Designing a nanobody against a putative Termititenax acetyltransferase

A tyrosine on a beta strand stood at the heart of this site, with charged and nonpolar side chains around it. The target, a putative acetyltransferase from Termititenax, was paired with a nanobody binder. All structures and binding effects described here were predicted by computation, and none was measured.

Target sequence: MHKIITINNCTAGRVEYTIAADELQILDVYVQPEYRRQGLAENALRELFGENPRLNNAYLEVRVSNQAALNLYLKLGFTKTGLRKNYYSTPVEDAVLLRKELTRVV

Starting nanobody: QVQLQESGGGLVQPGGSLRLSCAASGSVSDIRVMGWYRQPPGKQREWVATIFRDGSTYYADSVKGRFAISRDNAKNTVYLQMNDLKPEDTAVYYCNASTHYGDSWGQGTQVTVSS

Folding the sequences together gives this model.
């Protein structure tokens, strides 16, 4: 499933995700170079959470070296839940596992 | 590291066609996204087209219906087919590849559309 990131009716990026059994898995977040660092990815993820109020949790993995993405997800309320050794290839790298509990509207 | 080499630019008359090629080498398995950008004379570089690993494609409004981005995975090469070329398409065209570690850019290839 894809959520398109738009600005002024132009495609600026995309979020790739899956939903299974009330759980959201974020697979990839891409923003075009010229639109980066403008909060577009953060806003798109918040919209995705709001559009899916029945979901319990969001999950993702990120390379341990990807500090920019890690900082984004921590800002969004994700917390580290684990580490997978040698999860990525080319080059081999560990993954940080992250989880966000999605708050239901009261 | 990913290295990119563009080719296929040149001089063409309005209404003509060109195909640009972007050959990727190095850590090509790390590439998540490839795209084409262009810098018209005296203007900022602008986005043209993007292709994702799953084959999904996206275009700037100014080129929709005229340009087509494609990929040959066996050759690690991305193409930009440019049809119905107009003088405003005159620019240096750059290939971009995005990985989890950052982006790589090619050197650029000149496209000139002139009578």
């Amino acid at each position: 499933m894809h959520k398109i990131i738009t600005i002024n009716n132009c495609t600026a990026g995309r979020v790739e995700y899956t939903i299974a059994a009330d759980e959201l898995q974020i697979l990839d977040v891409y923003v075009q170079p010229e639109y980066r660092r403008q909060g577009l990815a953060e806003n798109a993820l918040r919209e995705l959470f709001g559009e899916n109020p029945r979901l319990n949790n969001a999950y993702l993995e990120v390379r341990v070296s990807n500090q920019a993405a890690l900082n984004l997800y921590l800002k969004l309320g994700f917390t580290k839940t684990g580490l997978r050794k040698n999860y990525y290839s080319t080059p081999v790298e560990d993954a940080v596992l992250l989880r966000k509990e999605l708050t239901r509207v009261v | 590291q990913v290295q990119l080499q563009e080719s296929g630019g040149g001089l063409v008359q309005p209404g003509g066609s060109l195909r640009l090629s972007c050959a990727a080498s190095g850590s090509v398995s790390d590439i998540r996204v490839m795209g084409w950008y262009r810098q018209p004379p005296g203007k900022q570089r602008e986005w043209v087209a993007t292709i994702f690993r799953d084959g999904s494609t996206y275009y700037a409004d100014s080129v929709k219906g005229r340009f087509a981005i494609s990929r040959d995975n066996a050759k690690n090469t991305v193409y930009l087919q440019m049809n119905d070329l107009k003088p405003e398409d005159t620019a240096v065209y750059y290939c971009n590849a995005s990985t989890h570690y950052g982006d790589s850019w090619g050197q650029g290839t000149q496209v000139t559309v002139s009578s």

Residues were numbered sequentially along each chain, without an antibody numbering scheme. That central tyrosine, the target's Tyr30, met all three binding loops, through the nanobody's Val33 in CDR1, Phe52 in CDR2 and Ser98 in CDR3. Each trial made replacements in the reference, the best nanobody so far.

In the first trial, R32K/D103E brought a large predicted loss. In CDR1, the binder's Arg32 had formed a salt bridge with the target's Asp28 and a hydrogen bond to the backbone of its Val29, while Asp103 in CDR3 had paired with the target's Arg36. Both charges were preserved, yet the complex could no longer be modelled reliably, suggesting that side-chain geometry mattered at one or both positions.

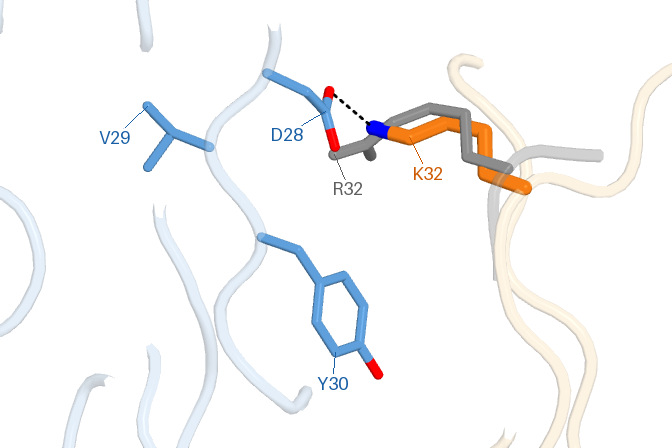
R32K near the target's Asp28, Val29 and Tyr30, with the old side chain gray, the new one orange and target residues blue. The close-ups each come from a single predicted structure, whose polar contacts are dashed; the discussion ignores those that don't recur across predictions.

T50V/F52L, both in CDR2, also caused a large predicted loss. The binder's Thr50 had no regular partner, but Phe52 had rested against the target's Arg14 and Tyr30. No dependable binding arrangement emerged. Leucine lacks a flat ring to lay against such groups, which may explain the result, though Val50 could have contributed.

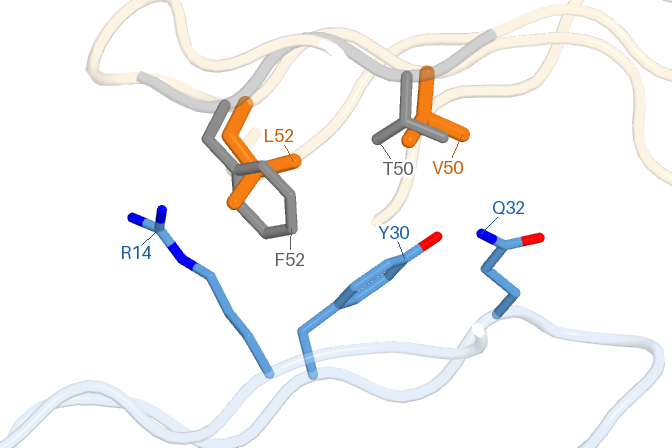
T50V/F52L beside the target's Arg14, Tyr30 and Gln32.

D30G/Y101W left predicted binding about the same. Glycine in CDR1 gave up Asp30's contact with the target's Thr90. Tryptophan in CDR3 still lay against the target's Pro91 but lost Tyr101's hydrogen bonds to its Arg63 and Glu93. Those bonds seemed dispensable, unless the replacements offset each other.

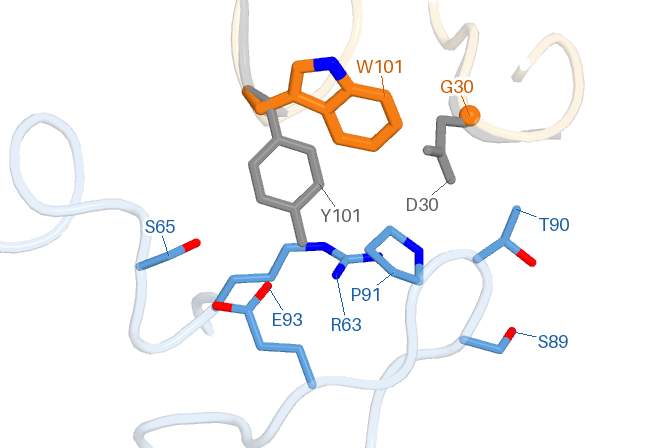
D30G/Y101W with the target's Arg63, Thr90, Pro91 and Glu93.

D30L/S98N produced a predicted gain and became the reference. The binder's residue 30 traded contact with the target's Thr90 for Pro91, a nonpolar ring suited to leucine. Asn98, like the serine before it, sat against the target's Tyr30, perhaps filling the space better. Neither replacement could be credited alone.

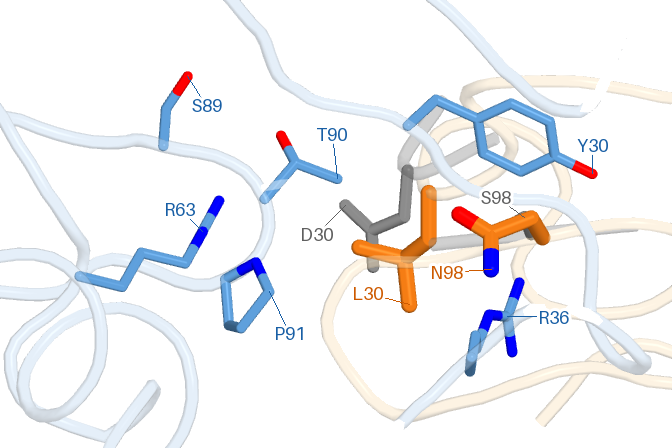
D30L/S98N with the target's Tyr30, Arg36, Thr90 and Pro91.

A large predicted loss followed S56R/Y58F in CDR2. The binder's Ser56 had only grazed the target's His2 and Arg14, while Tyr58 had covered its Ile4 and Thr11. The variant had no trustworthy placement. Arginine may have been repelled by the target's Arg14, and removing the tyrosine hydroxyl may also have mattered.

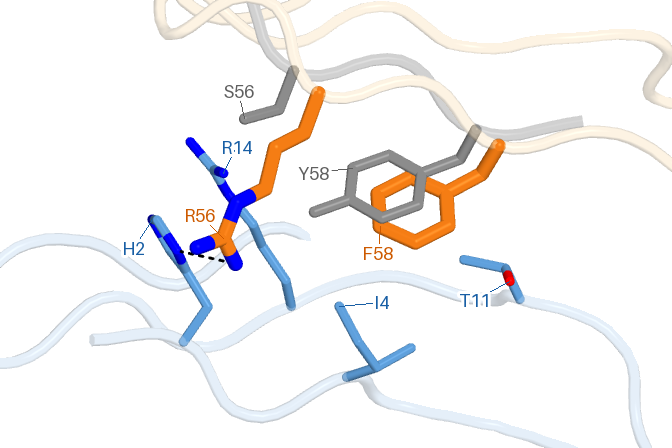
S56R/Y58F near the target's His2, Ile4, Thr11 and Arg14.

L30Y/S56A made no appreciable difference to predicted binding. The new tyrosine spanned the target's Thr90 and Pro91, where leucine had met only the proline, and Ala56 merely brushed the target's Arg14. Broader contact in CDR1 brought no net benefit.

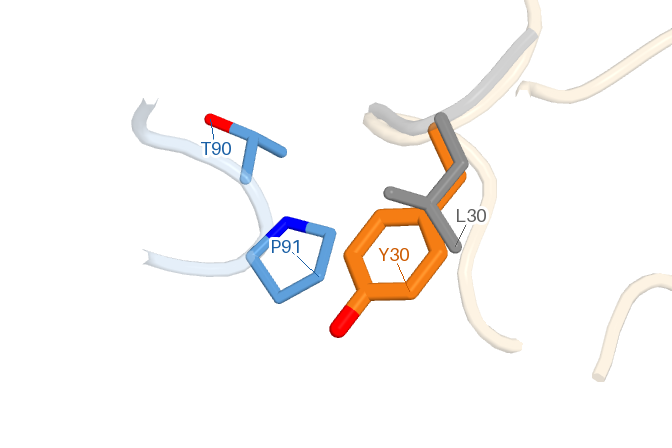
L30Y beside the target's Thr90 and Pro91.

With F52V/Y58N, the predicted loss was large. Both CDR2 rings gave way to smaller side chains, and no convincing complex remained. Valine and asparagine probably covered too little of the surface formed by the target's Arg14, Tyr30, Ile4 and Thr11.

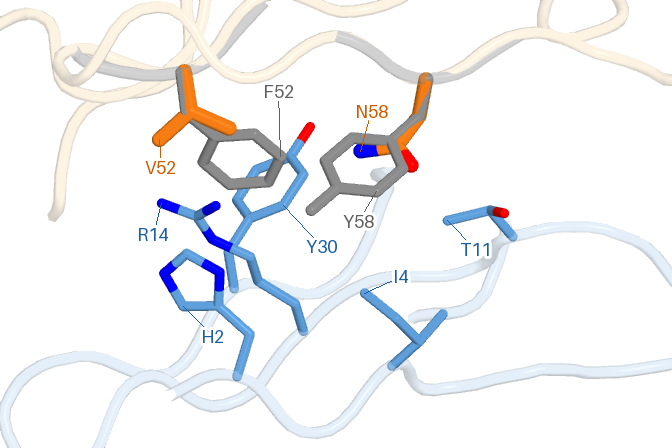
F52V/Y58N laid onto the earlier design's pose, near the target's Ile4, Thr11, Arg14 and Tyr30.

S56M/Y58L yielded a predicted gain, and both replacements joined the reference. Met56 packed against the target's His2 and Arg14, which serine had hardly reached, plausibly because its long, uncharged chain could lie along them. Leu58 kept a nonpolar contact with the target's Ile4 but let go of Thr11. The gain came even though the binder's Tyr101 lost its hydrogen bond to the target's Arg63.

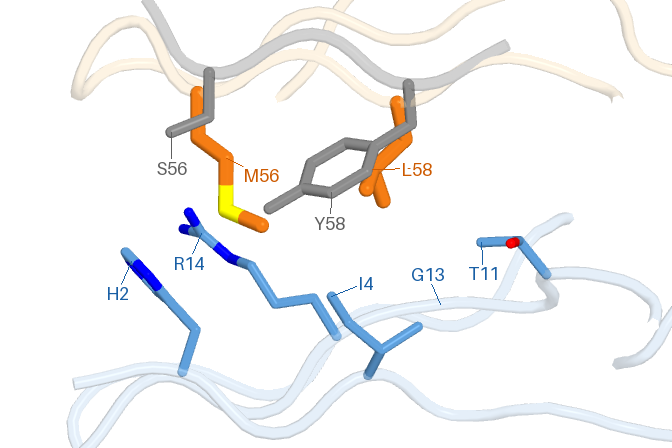
S56M/Y58L with the target's His2, Ile4, Thr11 and Arg14.

L30D/L58F led to a large predicted loss. Aspartate only skimmed the target's Thr90, where leucine had lightly touched Thr90 and Pro91. Phe58 kept contact with the target's Ile4 and regained Thr11. These small shifts did not account for so steep a decline.

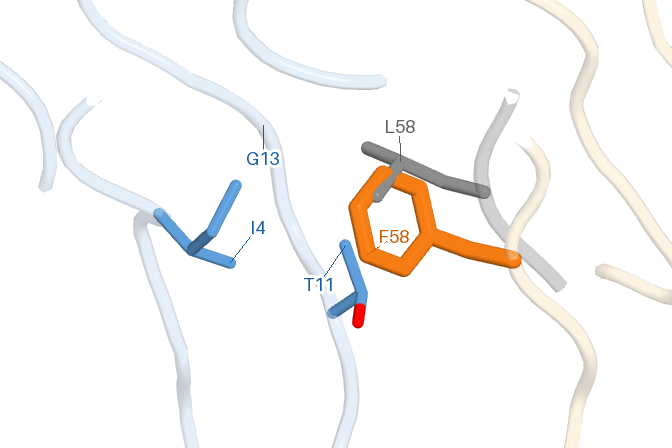
L58F beside the target's Ile4, Thr11 and Gly13.

For L30G/M34T, both in CDR1, the outcome was a predicted gain, and the pair was carried forward. Gly30 scarcely touched the target's Thr90, and the binder's residue 34 had no consistent target contact before or after. However, the neighboring Ser29 acquired a hydrogen bond to that same Thr90. The replacements may have acted indirectly, letting the loop settle differently.

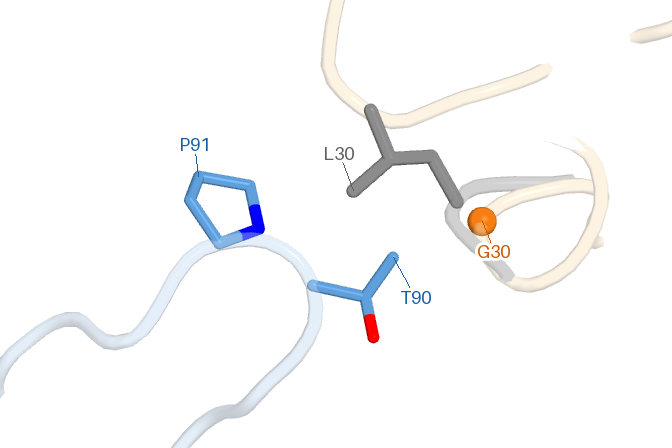
L30G beside the target's Thr90 and Pro91.

D54E/M56K in CDR2 resulted in a predicted loss. The binder's Asp54 had hydrogen-bonded to the target's His2 and formed a salt bridge with its Arg14, despite the like charge of its Glu16 nearby. The longer glutamate kept the bridge, lost the hydrogen bond and pressed against Glu16. Lys56 retained His2 but left Arg14, possibly through repulsion. In CDR3, His100 met the target's Pro91 but lost a hydrogen bond to its Ser65.

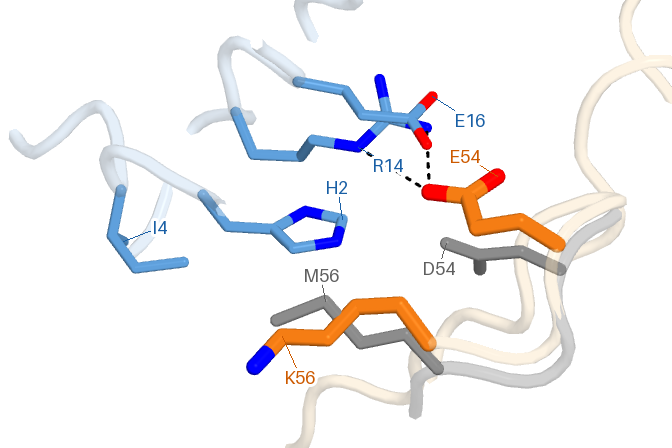
D54E/M56K with the target's His2, Arg14 and Glu16.

G30S/D103M incurred a large predicted loss, leaving the binder's placement uncertain. Its Gly30 had made little contact, whereas Asp103 had formed a salt bridge with the target's Arg36. Uncharged methionine cannot make that bridge, which seemed the likelier cause.

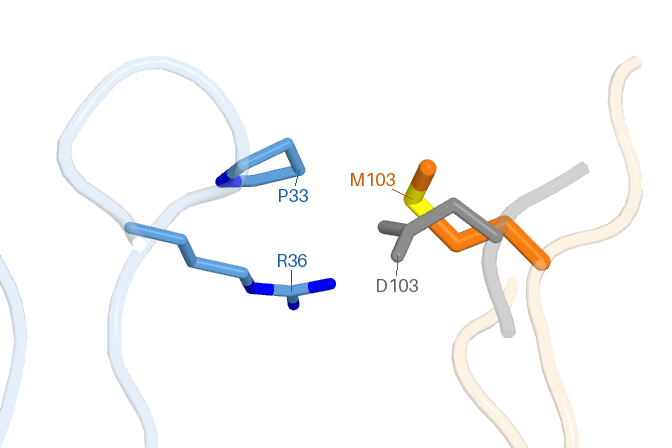
D103M near the target's Pro33 and Arg36.

The result of G30F/F52Y was a predicted loss. Phe30 covered the target's Thr90 and Pro91, and Tyr52 kept the contacts with its Arg14 and Tyr30. The binder's Tyr101 recovered hydrogen bonds to the target's Arg63 and Glu93, and its framework Tyr37 regained the target's Pro33. Meanwhile, the binder's Ser29 and His100 lost their hydrogen bonds to the target's Thr90 and Ser65. This mixed exchange offered no clear explanation.

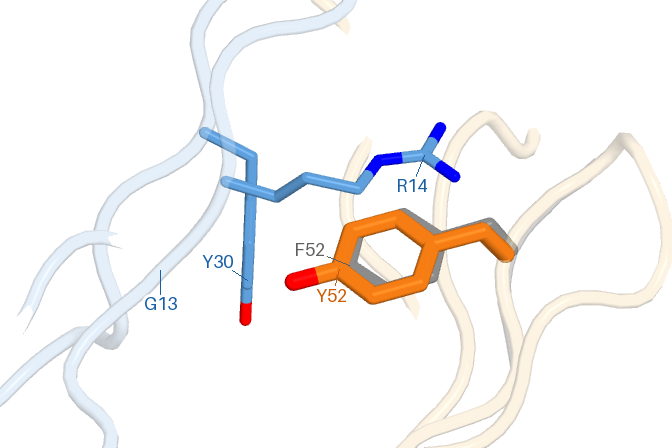
F52Y beside the target's Gly13, Arg14 and Tyr30.

F52I/N98Q gave a large predicted loss, with no credible arrangement of the two proteins. Both original side chains had leaned on the target's Tyr30. Isoleucine removed the ring from CDR2, as leucine and valine had, while glutamine lengthened the amide side chain in CDR3. Either could have spoiled the fit.

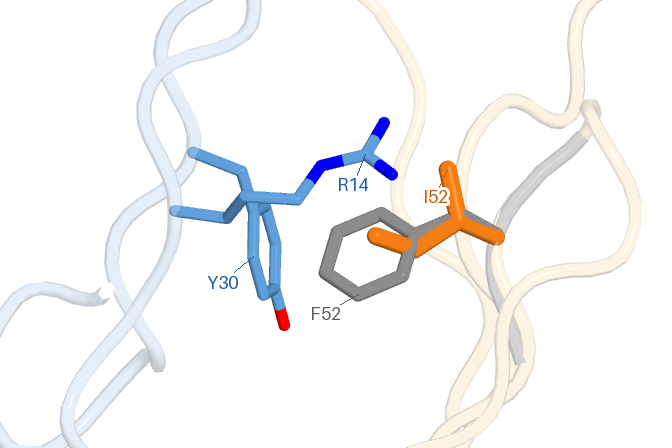
F52I laid onto the earlier design's pose, near the target's Arg14 and Tyr30.

M56S/N98S restored the starting serines, at a large predicted loss. Ser56 hydrogen-bonded to the target's Arg14 but gave up methionine's packing on His2 and Arg14. Ser98 only glanced off the target's Tyr30 and Arg36, and the binder's Ser29 lost its bond to the target's Thr90. Methionine, asparagine or both therefore appeared to have contributed to the earlier gains.

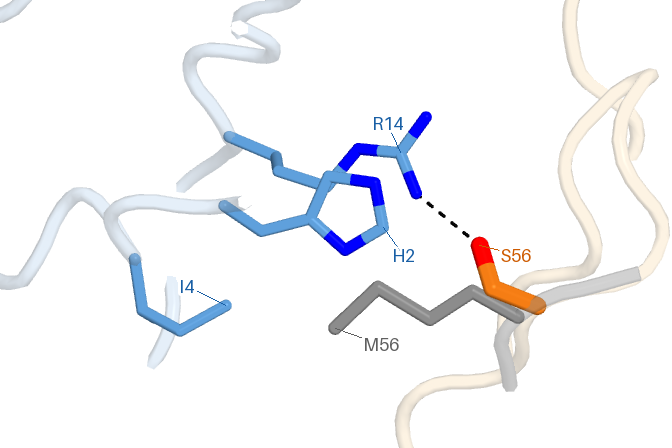
M56S beside the target's His2, Ile4 and Arg14.

R32E/D54L came with a large predicted loss and no reliable complex. Glutamate put a negative charge where the binder's Arg32 had paired with the target's Asp28, and leucine removed the carboxylate that had engaged the target's His2 and Arg14. Either disruption might have sufficed.

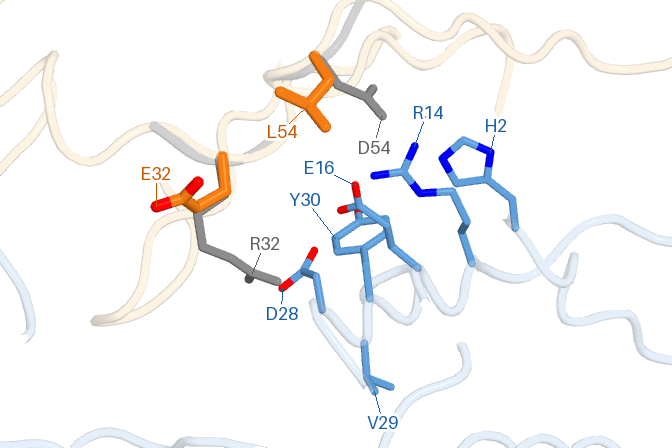
R32E/D54L laid onto the earlier design's pose, with the target's His2, Arg14, Asp28 and Val29.

Under F52I/D54K, the predicted loss was again large, and the binder could not be positioned with confidence. Both original CDR2 residues had engaged the target's Arg14. Removing the ring and reversing the charge probably undermined that contact, and the target's acidic Glu16 evidently offered lysine no rescue.

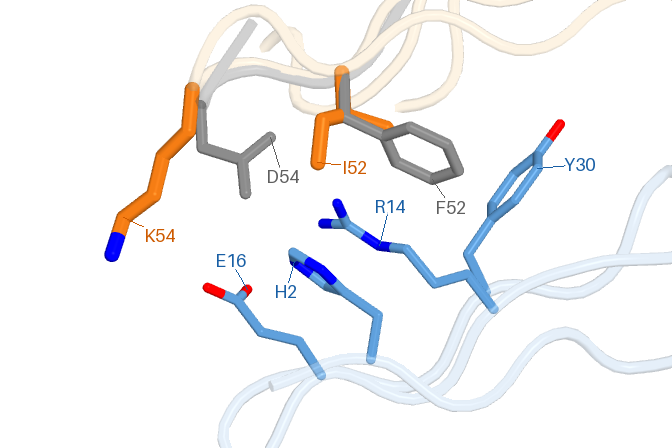
F52I/D54K laid onto the earlier design's pose, with the target's Arg14, Glu16 and Tyr30.

D54Y/H100P showed a large predicted loss, with the binding geometry unresolved. Tyrosine could not reproduce Asp54's salt bridge to the target's Arg14. In CDR3, His100 had packed against the target's Arg63 and hydrogen-bonded to its Ser65, and proline both lacks a polar side chain and constrains the backbone. The two effects could not be separated.

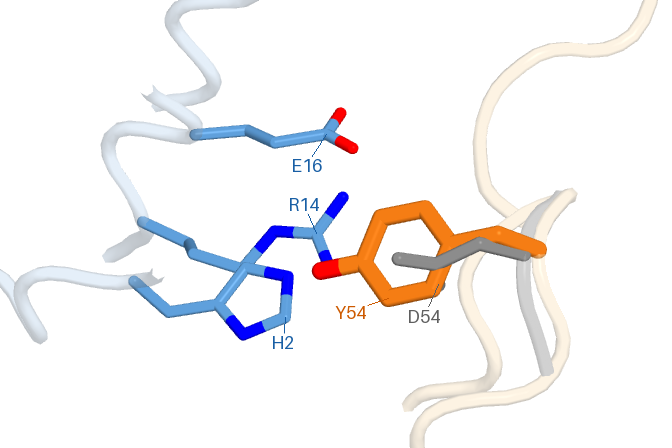
D54Y laid onto the earlier design's pose, near the target's His2, Arg14 and Glu16.

The best design overall was the reference established by L30G/M34T. It differed from the start by D30G/M34T/S56M/Y58L/S98N, and showed a large predicted gain with a confidently modelled interface.

Final nanobody: QVQLQESGGGLVQPGGSLRLSCAASGSVSGIRVTGWYRQPPGKQREWVATIFRDGMTLYADSVKGRFAISRDNAKNTVYLQMNDLKPEDTAVYYCNANTHYGDSWGQGTQVTVSS

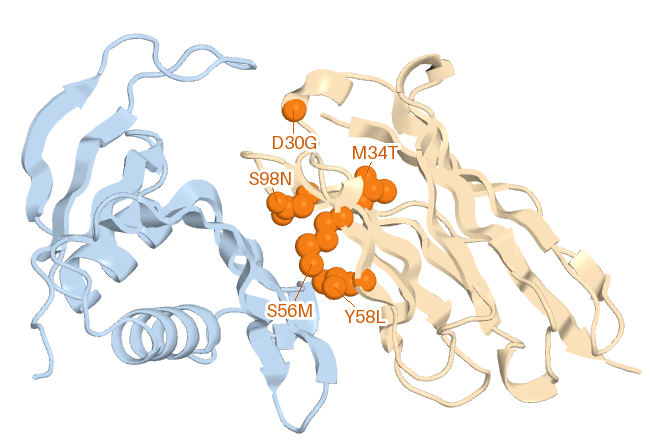
The final complex, with the target pale blue, the binder pale orange and side chains that differ from the start as orange spheres.

Because replacements always came in pairs, preferences at single positions remained inferences. The predictions favored a binder that surrounded the target's Tyr30 with Val33, Phe52 and Asn98, with the Phe52 ring also meeting the target's Arg14. They favored closely matched charges: the binder's Arg32 for the target's Asp28, Asp54 for its Arg14 and His2, and Asp103 for its Arg36. Nonpolar Met56 and Leu58 suited the target's His2, Arg14 and Ile4. In the loops, the favored binder had Gly30 and Thr34, with Ser29 bonding to the target's Thr90, His100 meeting its Arg63 and Ser65, and Tyr101 on its Pro91. The framework residues Tyr37, Trp47 and Trp105, never varied, supplied aromatic packing against the target's Thr11, Gln32, Pro33 and Glu34.

The predictions disfavored variants with an aliphatic residue at binder position 52, a positive charge at 56, phenylalanine at 58, or any tested replacement at 32, 54 or 103, even one that kept the charge. Aromatic bulk at binder position 30 added contact without a predicted gain.